The target is a DUF4258 domain-containing protein from Bacillaceae, and the sequence used may cover only one domain of it. Its site combines a largely hydrophobic strand surface with part of a helix, a glutamine-bearing loop and the N-terminus.

Target sequence: MMVLYSLHAKQRMNLRVISETEIKNALEHGRVIKTQEDGCIVVHHNRVRVVFAINQQQVTIVTVMPDKAFEKQVKRLAKKEKLTMKQATKKLKDIA

Starting binder, a nanobody (VHH): EVQLVESGGGLVQAGGSLRLSCVASGIGFNLYNMAWYRQPPGNERDWVATIYDDILMYADSVKGRFTVSRDNAKNTLYLQMNSLEPEDTATYYCWDFFKDIWGQGTLVTVSS

Structure prediction before any mutation:
């Protein structure tokens, strides 16, 4: 199966330190939260949410976002230890 | 290893109905991310339907006539085909699209 990433999705993955492995795990093992009016599907798995569309044999990743609770922890750690958001995210991923 | 076996194909008159089964076997396998394809004689495989979790998608040519369902207790995916037309004649395959596993197919022939 082919997984395509929109430019927006790639930018969000980089900004939020979300890997292709995390996205593929969410597609296969995640919980569907909702379907949007345009037919896109939202899944949640671990610390990520993925918005994507299925078209026959192709999956297009529209956007990705971290879980809100995880983001609050990242903000707290970044402030406490004077880290960038990326640095704090990587640190919390390793601990969790 | 995971195996998919389709059954339920046969000869049916136009306007009739058939129910296809796709039985899955193997360790750690589930039927949440599956598709049905069909290959008409002398042609390429065509997409028929997809089930992602409980979300169902159908090709326009079968919408309203075909229904996909899943029985997890029996590890079986079903394709209910109603109002069959001669153009539905094909070998029907189930496919696990994350594992990229195909069944061997079951032949459906619709006579006029």
């Amino acid at each position: 199966m082919m997984v395509l990433y929109s430019l927006h999705a790639k930018q969000r993955m980089n900004l939020r330190v979300i890997s292709e492995t995390e996205i593929k795990n969410a597609l296969e093992h995640g919980r569907v939260i909702k379907t949007q009016e345009d037919g896109c599907i939202v899944v949640h798995h671990n610390r990520v949410r993925v918005v994507f569309a299925i078209n026959q044999q192709q999956v297009t990743i529209v956007t990705v976002m971290p879980d809100k609770a995880f983001e609050k922890q990242v903000k707290r750690l970044a402030k406490k230890e004077k880290l960038t958001m990326k640095q704090a995210t990587k640190k919390l991923k390793d601990i969790a | 290893e995971v195996q998919l076996v389709e059954s339920g194909g046969g000869l049916v008159q136009a306007g009739g109905s058939l129910r296809l089964s796709c039985v899955a076997s193997g360790i750690g396998f589930n039927l949440y991310n599956m598709a049905w394809y069909r290959q008409p004689p002398g042609n390429e495989r065509d997409w028929v339907a997809t089930i992602y979790d409980d979300i169902l998608m159908y090709a326009d040519s079968v919408k309203g006539r075909f229904t996909v369902s899943r029985d997890n207790a029996k590890n079986t995916l079903y394709l209910q085909m109603n109002s069959l037309e001669p153009e539905d004649t094909a070998t029907y395959y189930c496919w696990d699209f994350f594992k990229d596993i195909w069944g061997q197919g079951t032949l459906v022939t619709v006579s006029s």

Residues are numbered sequentially along each chain, not by an antibody scheme, and all changes are to the binder. Structures and effects on binding alike are computed predictions, not measurements.

## Round 1: Ile55Thr

Ile55Thr alters a CDR2 residue that rests against target Val32 and Ile41. Relative to the starting design, predicted binding deteriorates sharply. The binder can no longer be placed reliably, possibly because the smaller, polar threonine covers these hydrophobic strand residues poorly. Ile55 stays.

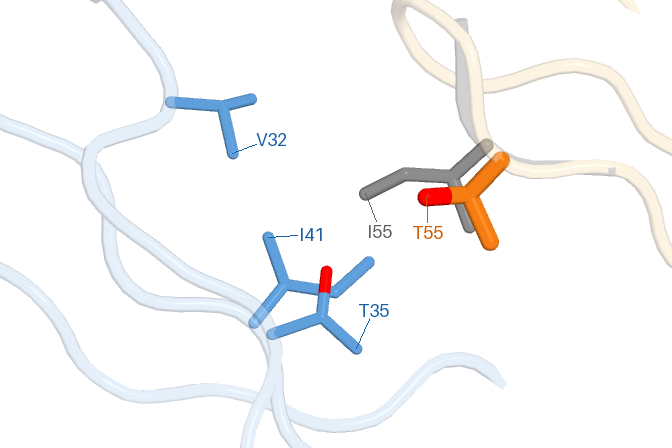
Ile55Thr is shown near target Val32, Thr35 and Ile41, with the old side chain gray, the new one orange and target residues blue. Throughout, dashed lines are the polar contacts of just the one model drawn; only those that persist from model to model count as bonds in the text.

## Round 2: Asp100Asn

Asp100Asn removes a charge from a CDR3 residue with no consistent target contact. The change does not appreciably alter the predicted association. Asparagine also makes no stable contact, which probably explains the indifference, and Asp100 is retained.

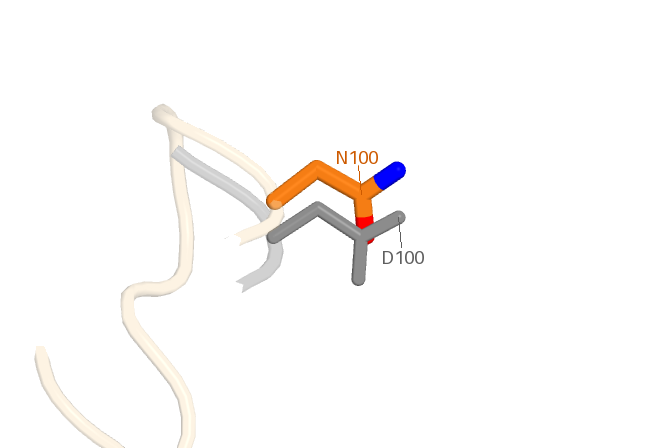
Asp100Asn is shown with no target residue near enough to draw.

## Round 3: Phe29Tyr and Met57Gln

Phe29Tyr affects a CDR1 residue that does not engage the target, and Met57Gln a CDR2 residue lying against target Ile54. With both, the binder is predicted to grip about the same. Tyr29 remains unengaged, the new glutamine hydrogen-bonds to the target Ile54 backbone, and binder Trp95 reaches target Met1. These contacts may offset the lost methionine packing. Neither change is kept.

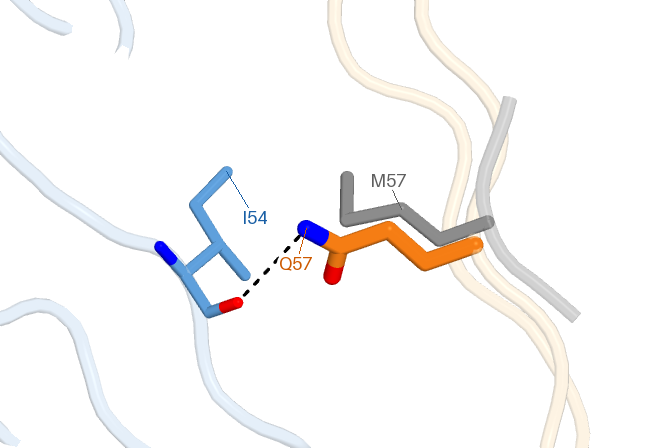
Met57Gln is shown beside target Ile54.

## Round 4: Phe97Val

Phe97Val shrinks a CDR3 side chain that touches target Met1. Modelled binding deteriorates greatly, and no dependable arrangement of the complex emerges. Valine is probably too short to fill the space beside the target's N-terminus, so Phe97 stays.

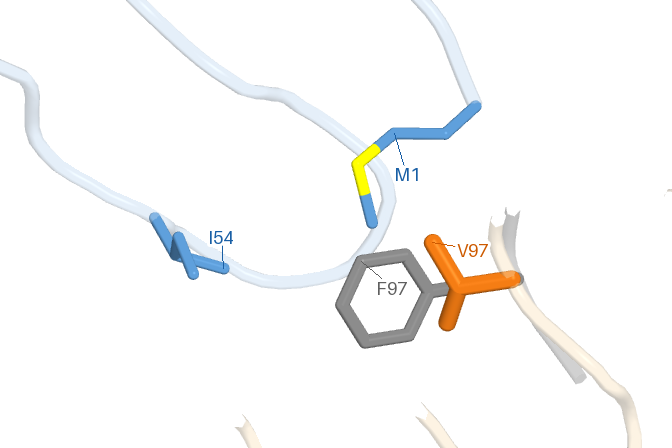
Phe97Val is shown with target Met1 and Ile54.

## Round 5: Tyr52Gln and Asp53Gln

Tyr52Gln and Asp53Gln alter neighbors in CDR2. Tyr52 hydrogen-bonds to the target Leu27 backbone and nestles among target Leu27, Val32, Ile41, Val43, Phe52 and Ile54, while Asp53 touches target Val32. The pair greatly weakens the predicted association and is discarded. No reliable complex is obtained. Loss of the ring from this hydrophobic cluster is the likeliest cause, although neither change is tested alone.

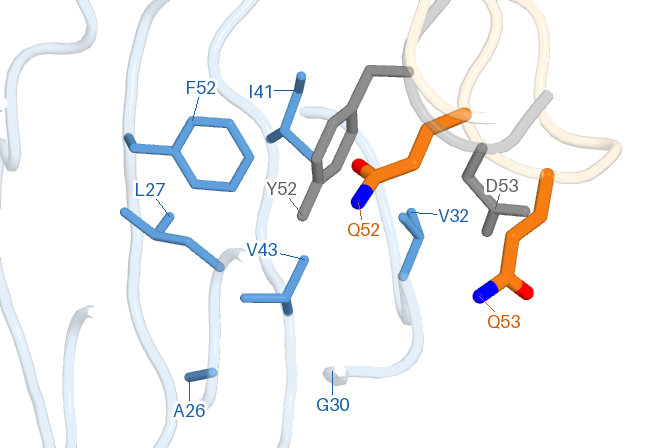
Tyr52Gln and Asp53Gln are shown with target Leu27, Val32, Ile41, Val43 and Phe52.

## Round 6: Asn33Phe and Met57Phe

Asn33Phe replaces a CDR1 residue that grazes target Glu28, and Met57Phe replaces the methionine against target Ile54. With these changes, the binder is predicted to grip better, and it becomes the running best.

Both rings meet target Ile54, and Phe33 also covers target Val59. Binder Phe97 gains contact with target Val3, while binder Lys99 loses its salt bridge to target Glu28. Broader hydrophobic coverage plausibly outweighs that loss, but neither change can take sole credit.

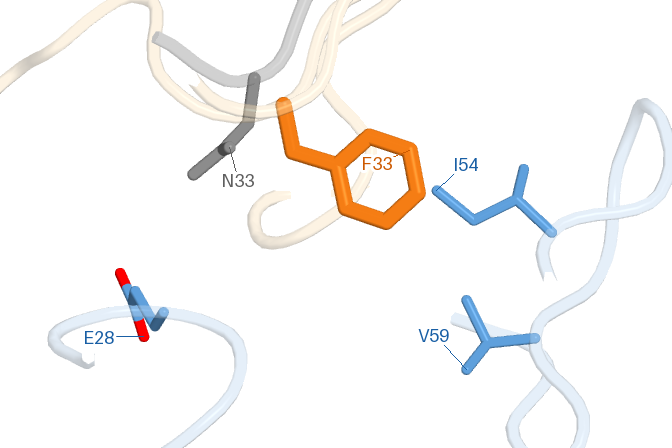
Asn33Phe is shown with target Glu28, Ile54 and Val59.

## Round 7: Phe97Tyr

Phe97Tyr adds a hydroxyl to a ring now touching target Met1, Val3 and Val59. Relative to the running best, computed binding is essentially unchanged. Tyrosine hydrogen-bonds to the target Met2 backbone but leaves Val3, apparently an even trade. The change is not adopted.

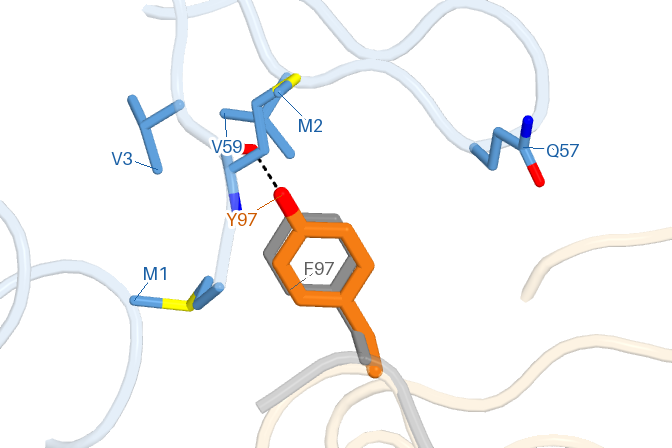
Phe97Tyr is shown with target Met1, Met2, Val3, Gln57 and Val59.

## Round 8: Tyr32Arg and Phe33Asn

Tyr32Arg replaces a CDR1 residue that leans on target Glu28 and hydrogen-bonds to the target Gly30 backbone. Phe33Asn removes the ring over target Ile54 and Val59. Together they leave the predicted association much as it was, and neither is kept.

Arg32 bonds to the backbone of target Glu28 and Gly30, and Asn33 to that of Glu28. The binder's Lys99 salt bridge returns, while its Phe97 loses target Val3 and Val59. Polar contacts thus seem able to compensate for some hydrophobic packing.

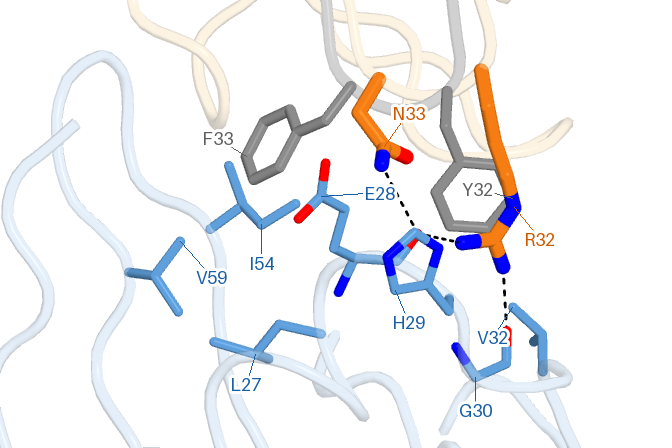
Tyr32Arg and Phe33Asn are shown with target Glu28, Gly30, Ile54 and Val59.

## Round 9: Asp100Asn

Asp100Asn is now applied to a design in which Asp100 brushes target Met1. The binder is expected to grip about the same. Asparagine makes equally marginal contact, suggesting that the charge matters little, and Asp100 remains.

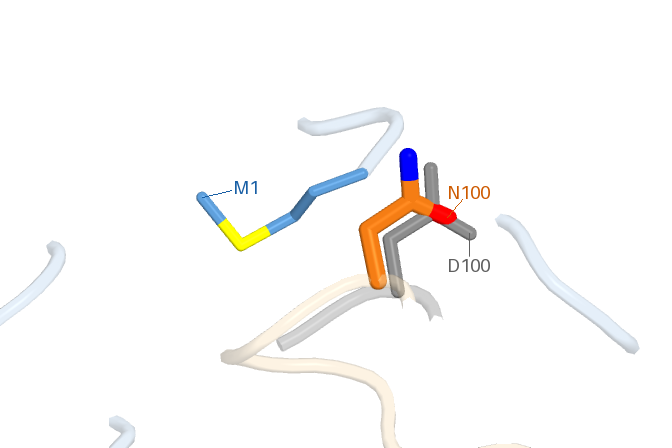
Asp100Asn is shown beside target Met1.

## Round 10: Phe98Ile

Phe98Ile replaces a CDR3 ring lying across Leu27 and Glu28 of the target helix. Predicted binding deteriorates. Isoleucine keeps Glu28 but loses Leu27, although binder Phe97 picks up target Gln58. The shorter, branched side chain probably cannot span both helix residues, and Phe98 is retained.

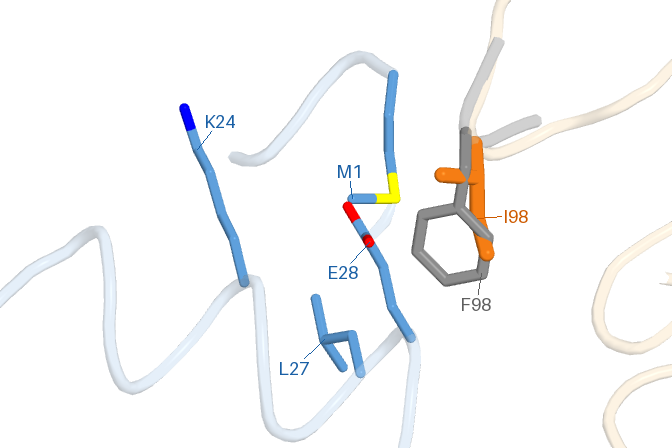
Phe98Ile is shown with target Met1, Lys24, Leu27 and Glu28.

## Round 11: Phe97Trp

Phe97Trp enlarges the ring that contacts target Met1, Val3 and Val59. Relative to the running best, it strengthens the modelled association and is carried forward.

Tryptophan keeps all three contacts, presses against target Gln57 and hydrogen-bonds to its backbone, while binder framework Tyr37 stops packing against that glutamine. The indole likely suits this spot because it offers both a broad nonpolar face and an NH donor.

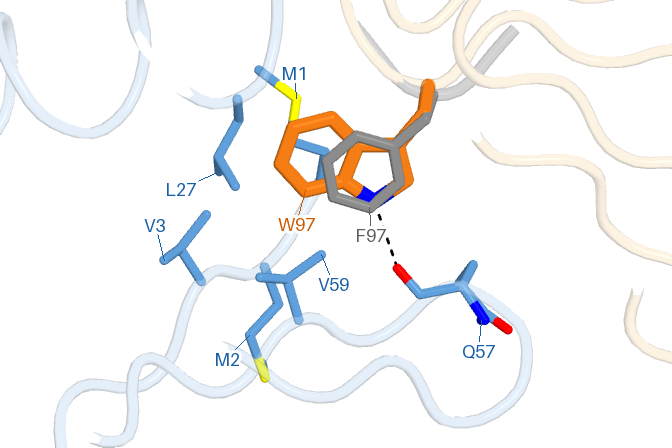
Phe97Trp is shown with target Met1, Val3, Gln57 and Val59.

## Round 12: Phe33Tyr

Phe33Tyr adds a hydroxyl to the ring over target Ile54 and Val59. With it, the binder is predicted to grip worse. Both contacts persist, and binder Tyr37 regains its packing against target Gln57, so the contacts do not explain the decline. Burying the hydroxyl may be costly. Phe33 stays.

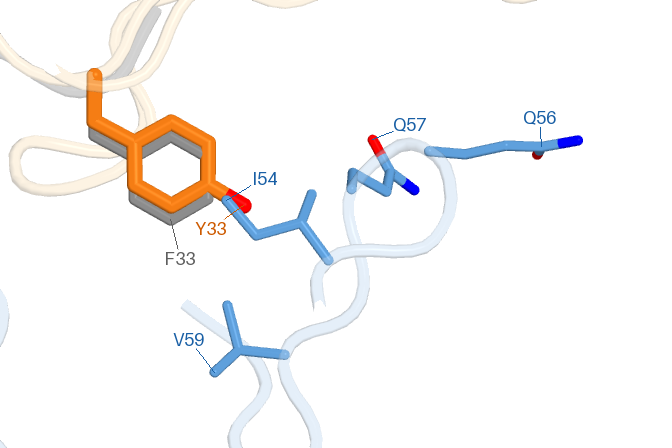
Phe33Tyr is shown with target Ile54, Gln56, Gln57 and Val59.

## Round 13: Tyr32Phe and Tyr52Phe

Tyr32Phe and Tyr52Phe remove the hydroxyls from residues that hydrogen-bond to the target backbone at Gly30 and Leu27, respectively. Computed binding deteriorates, and the pair is dropped.

Both bonds disappear. Binder Phe32 only skims target Leu27, Glu28 and Gly30, while binder Phe52 stays in the hydrophobic cluster, exchanging target Leu27 for Val32. The bonds probably anchor the loops near the end of the helix, but their separate contributions are unresolved.

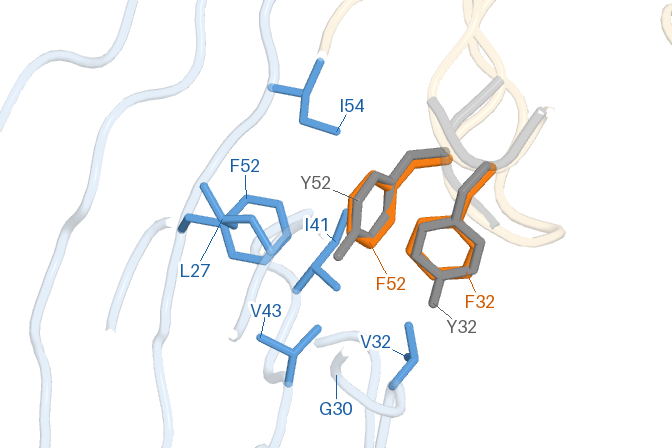
Tyr32Phe and Tyr52Phe are shown with target Leu27, Gly30, Val32, Ile41, Val43, Phe52 and Ile54.

## Round 14: Tyr32Lys

Tyr32Lys puts a flexible, positive side chain in place of the ring engaging target Glu28 and Gly30. The change strengthens the predicted association and joins the running best. Lysine preserves the Glu28 packing and the Gly30 backbone bond, so contacts alone do not account for the gain. Its charge may complement the acidic Glu28, although no salt bridge appears. Arginine gives no gain in round 8, but there it is coupled to the loss of Phe33.

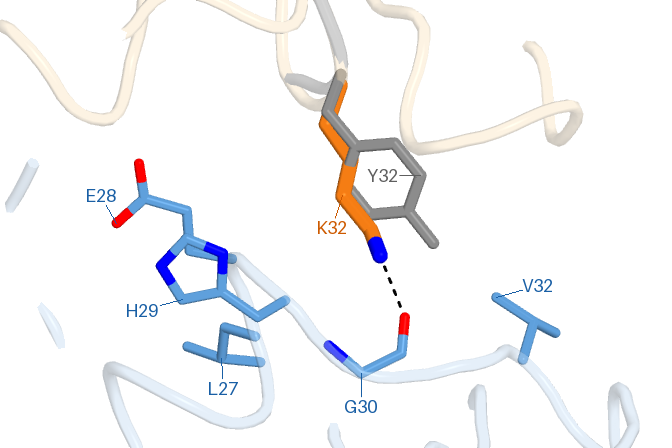
Tyr32Lys is shown with target Leu27, Glu28, His29, Gly30 and Val32.

## Round 15: Gly28Ile and Asp100Ser

Gly28Ile alters a CDR1 position without a lasting target contact, and Asp100Ser a residue now resting on target Met1. With both, the modelled grip is about the same. Ile28 stays unengaged, and Ser100 hydrogen-bonds to the target Met1 backbone. Both positions appear peripheral, and neither change is kept.

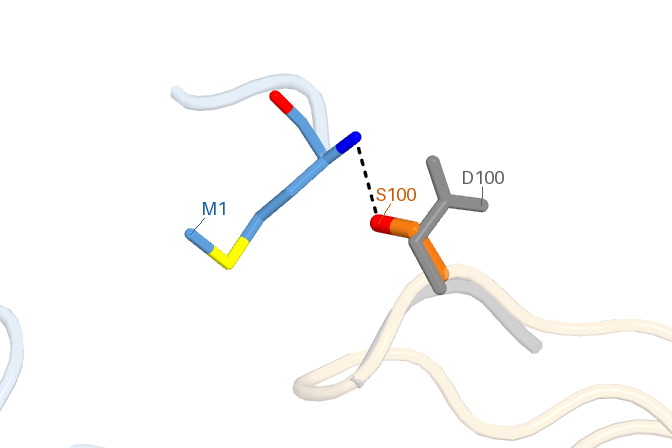
Asp100Ser is shown beside target Met1.

## Round 16: Asp53Trp

Asp53Trp enlarges the CDR2 residue touching target Val32. Relative to the running best, predicted binding deteriorates. Tryptophan spreads over target Gly30, Arg31 and Val32, but binder Lys32 loses its hold on target Glu28 and Gly30. The bulky ring seems to displace a more useful interaction, and Asp53 stays.

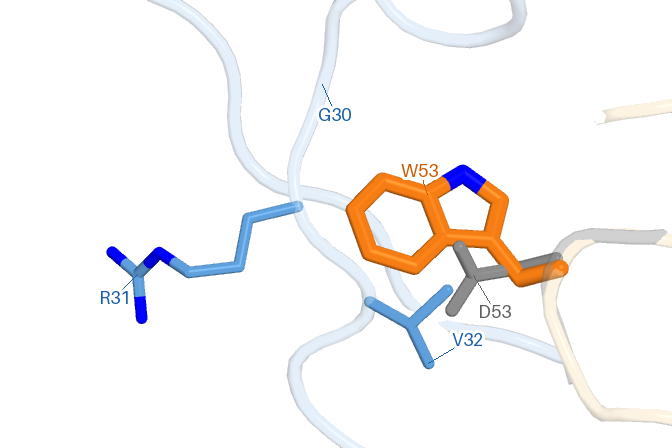
Asp53Trp is shown with target Gly30, Arg31 and Val32.

## Final design and target preferences

The best design overall carries Tyr32Lys, Asn33Phe, Met57Phe and Phe97Trp, and is predicted to bind far better than the starting nanobody.

Final sequence: EVQLVESGGGLVQAGGSLRLSCVASGIGFNLKFMAWYRQPPGNERDWVATIYDDILFYADSVKGRFTVSRDNAKNTLYLQMNSLEPEDTATYYCWDWFKDIWGQGTLVTVSS

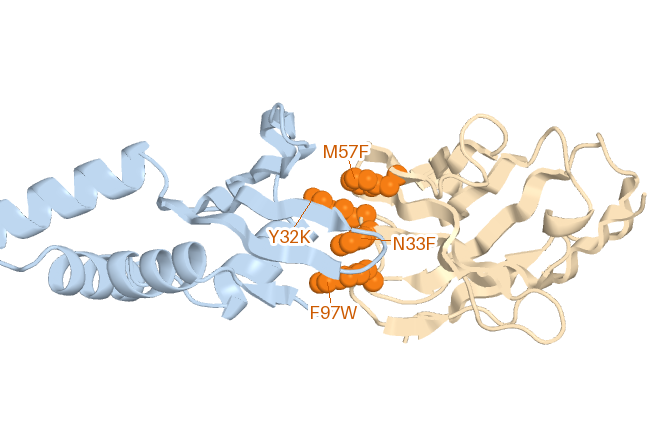
The final complex is shown with the target pale blue, the binder pale orange and side chains that differ from the start as orange spheres.

The predictions favor a binder that covers the target's hydrophobic surface with rings and secures them with hydrogen bonds to the target backbone. Binder Tyr52 does both in the cluster beside target Leu27, and binder Trp97 does both between the target's N-terminus and Gln57. Around them, the favored binder has Phe98 across the helix, hydrophobic Ile55 against target Ile41, and phenylalanines at 33 and 57, which are supported as a pair. At the polar edge, it has Lys32 beside target Glu28 and Gly30. Binder Tyr37, Trp47, Thr50 and Trp95 contact the target's glutamine loop, but their preferences are untested.

The predictions disfavor smaller aliphatic residues at binder positions 97 and 98, threonine at 55, a ring hydroxyl at 33 and great bulk at 53. They also disfavor paired glutamines at 52 and 53, and giving up the backbone bonds from 32 and 52 together. Positions 28, 29 and 100 appear to offer little leverage.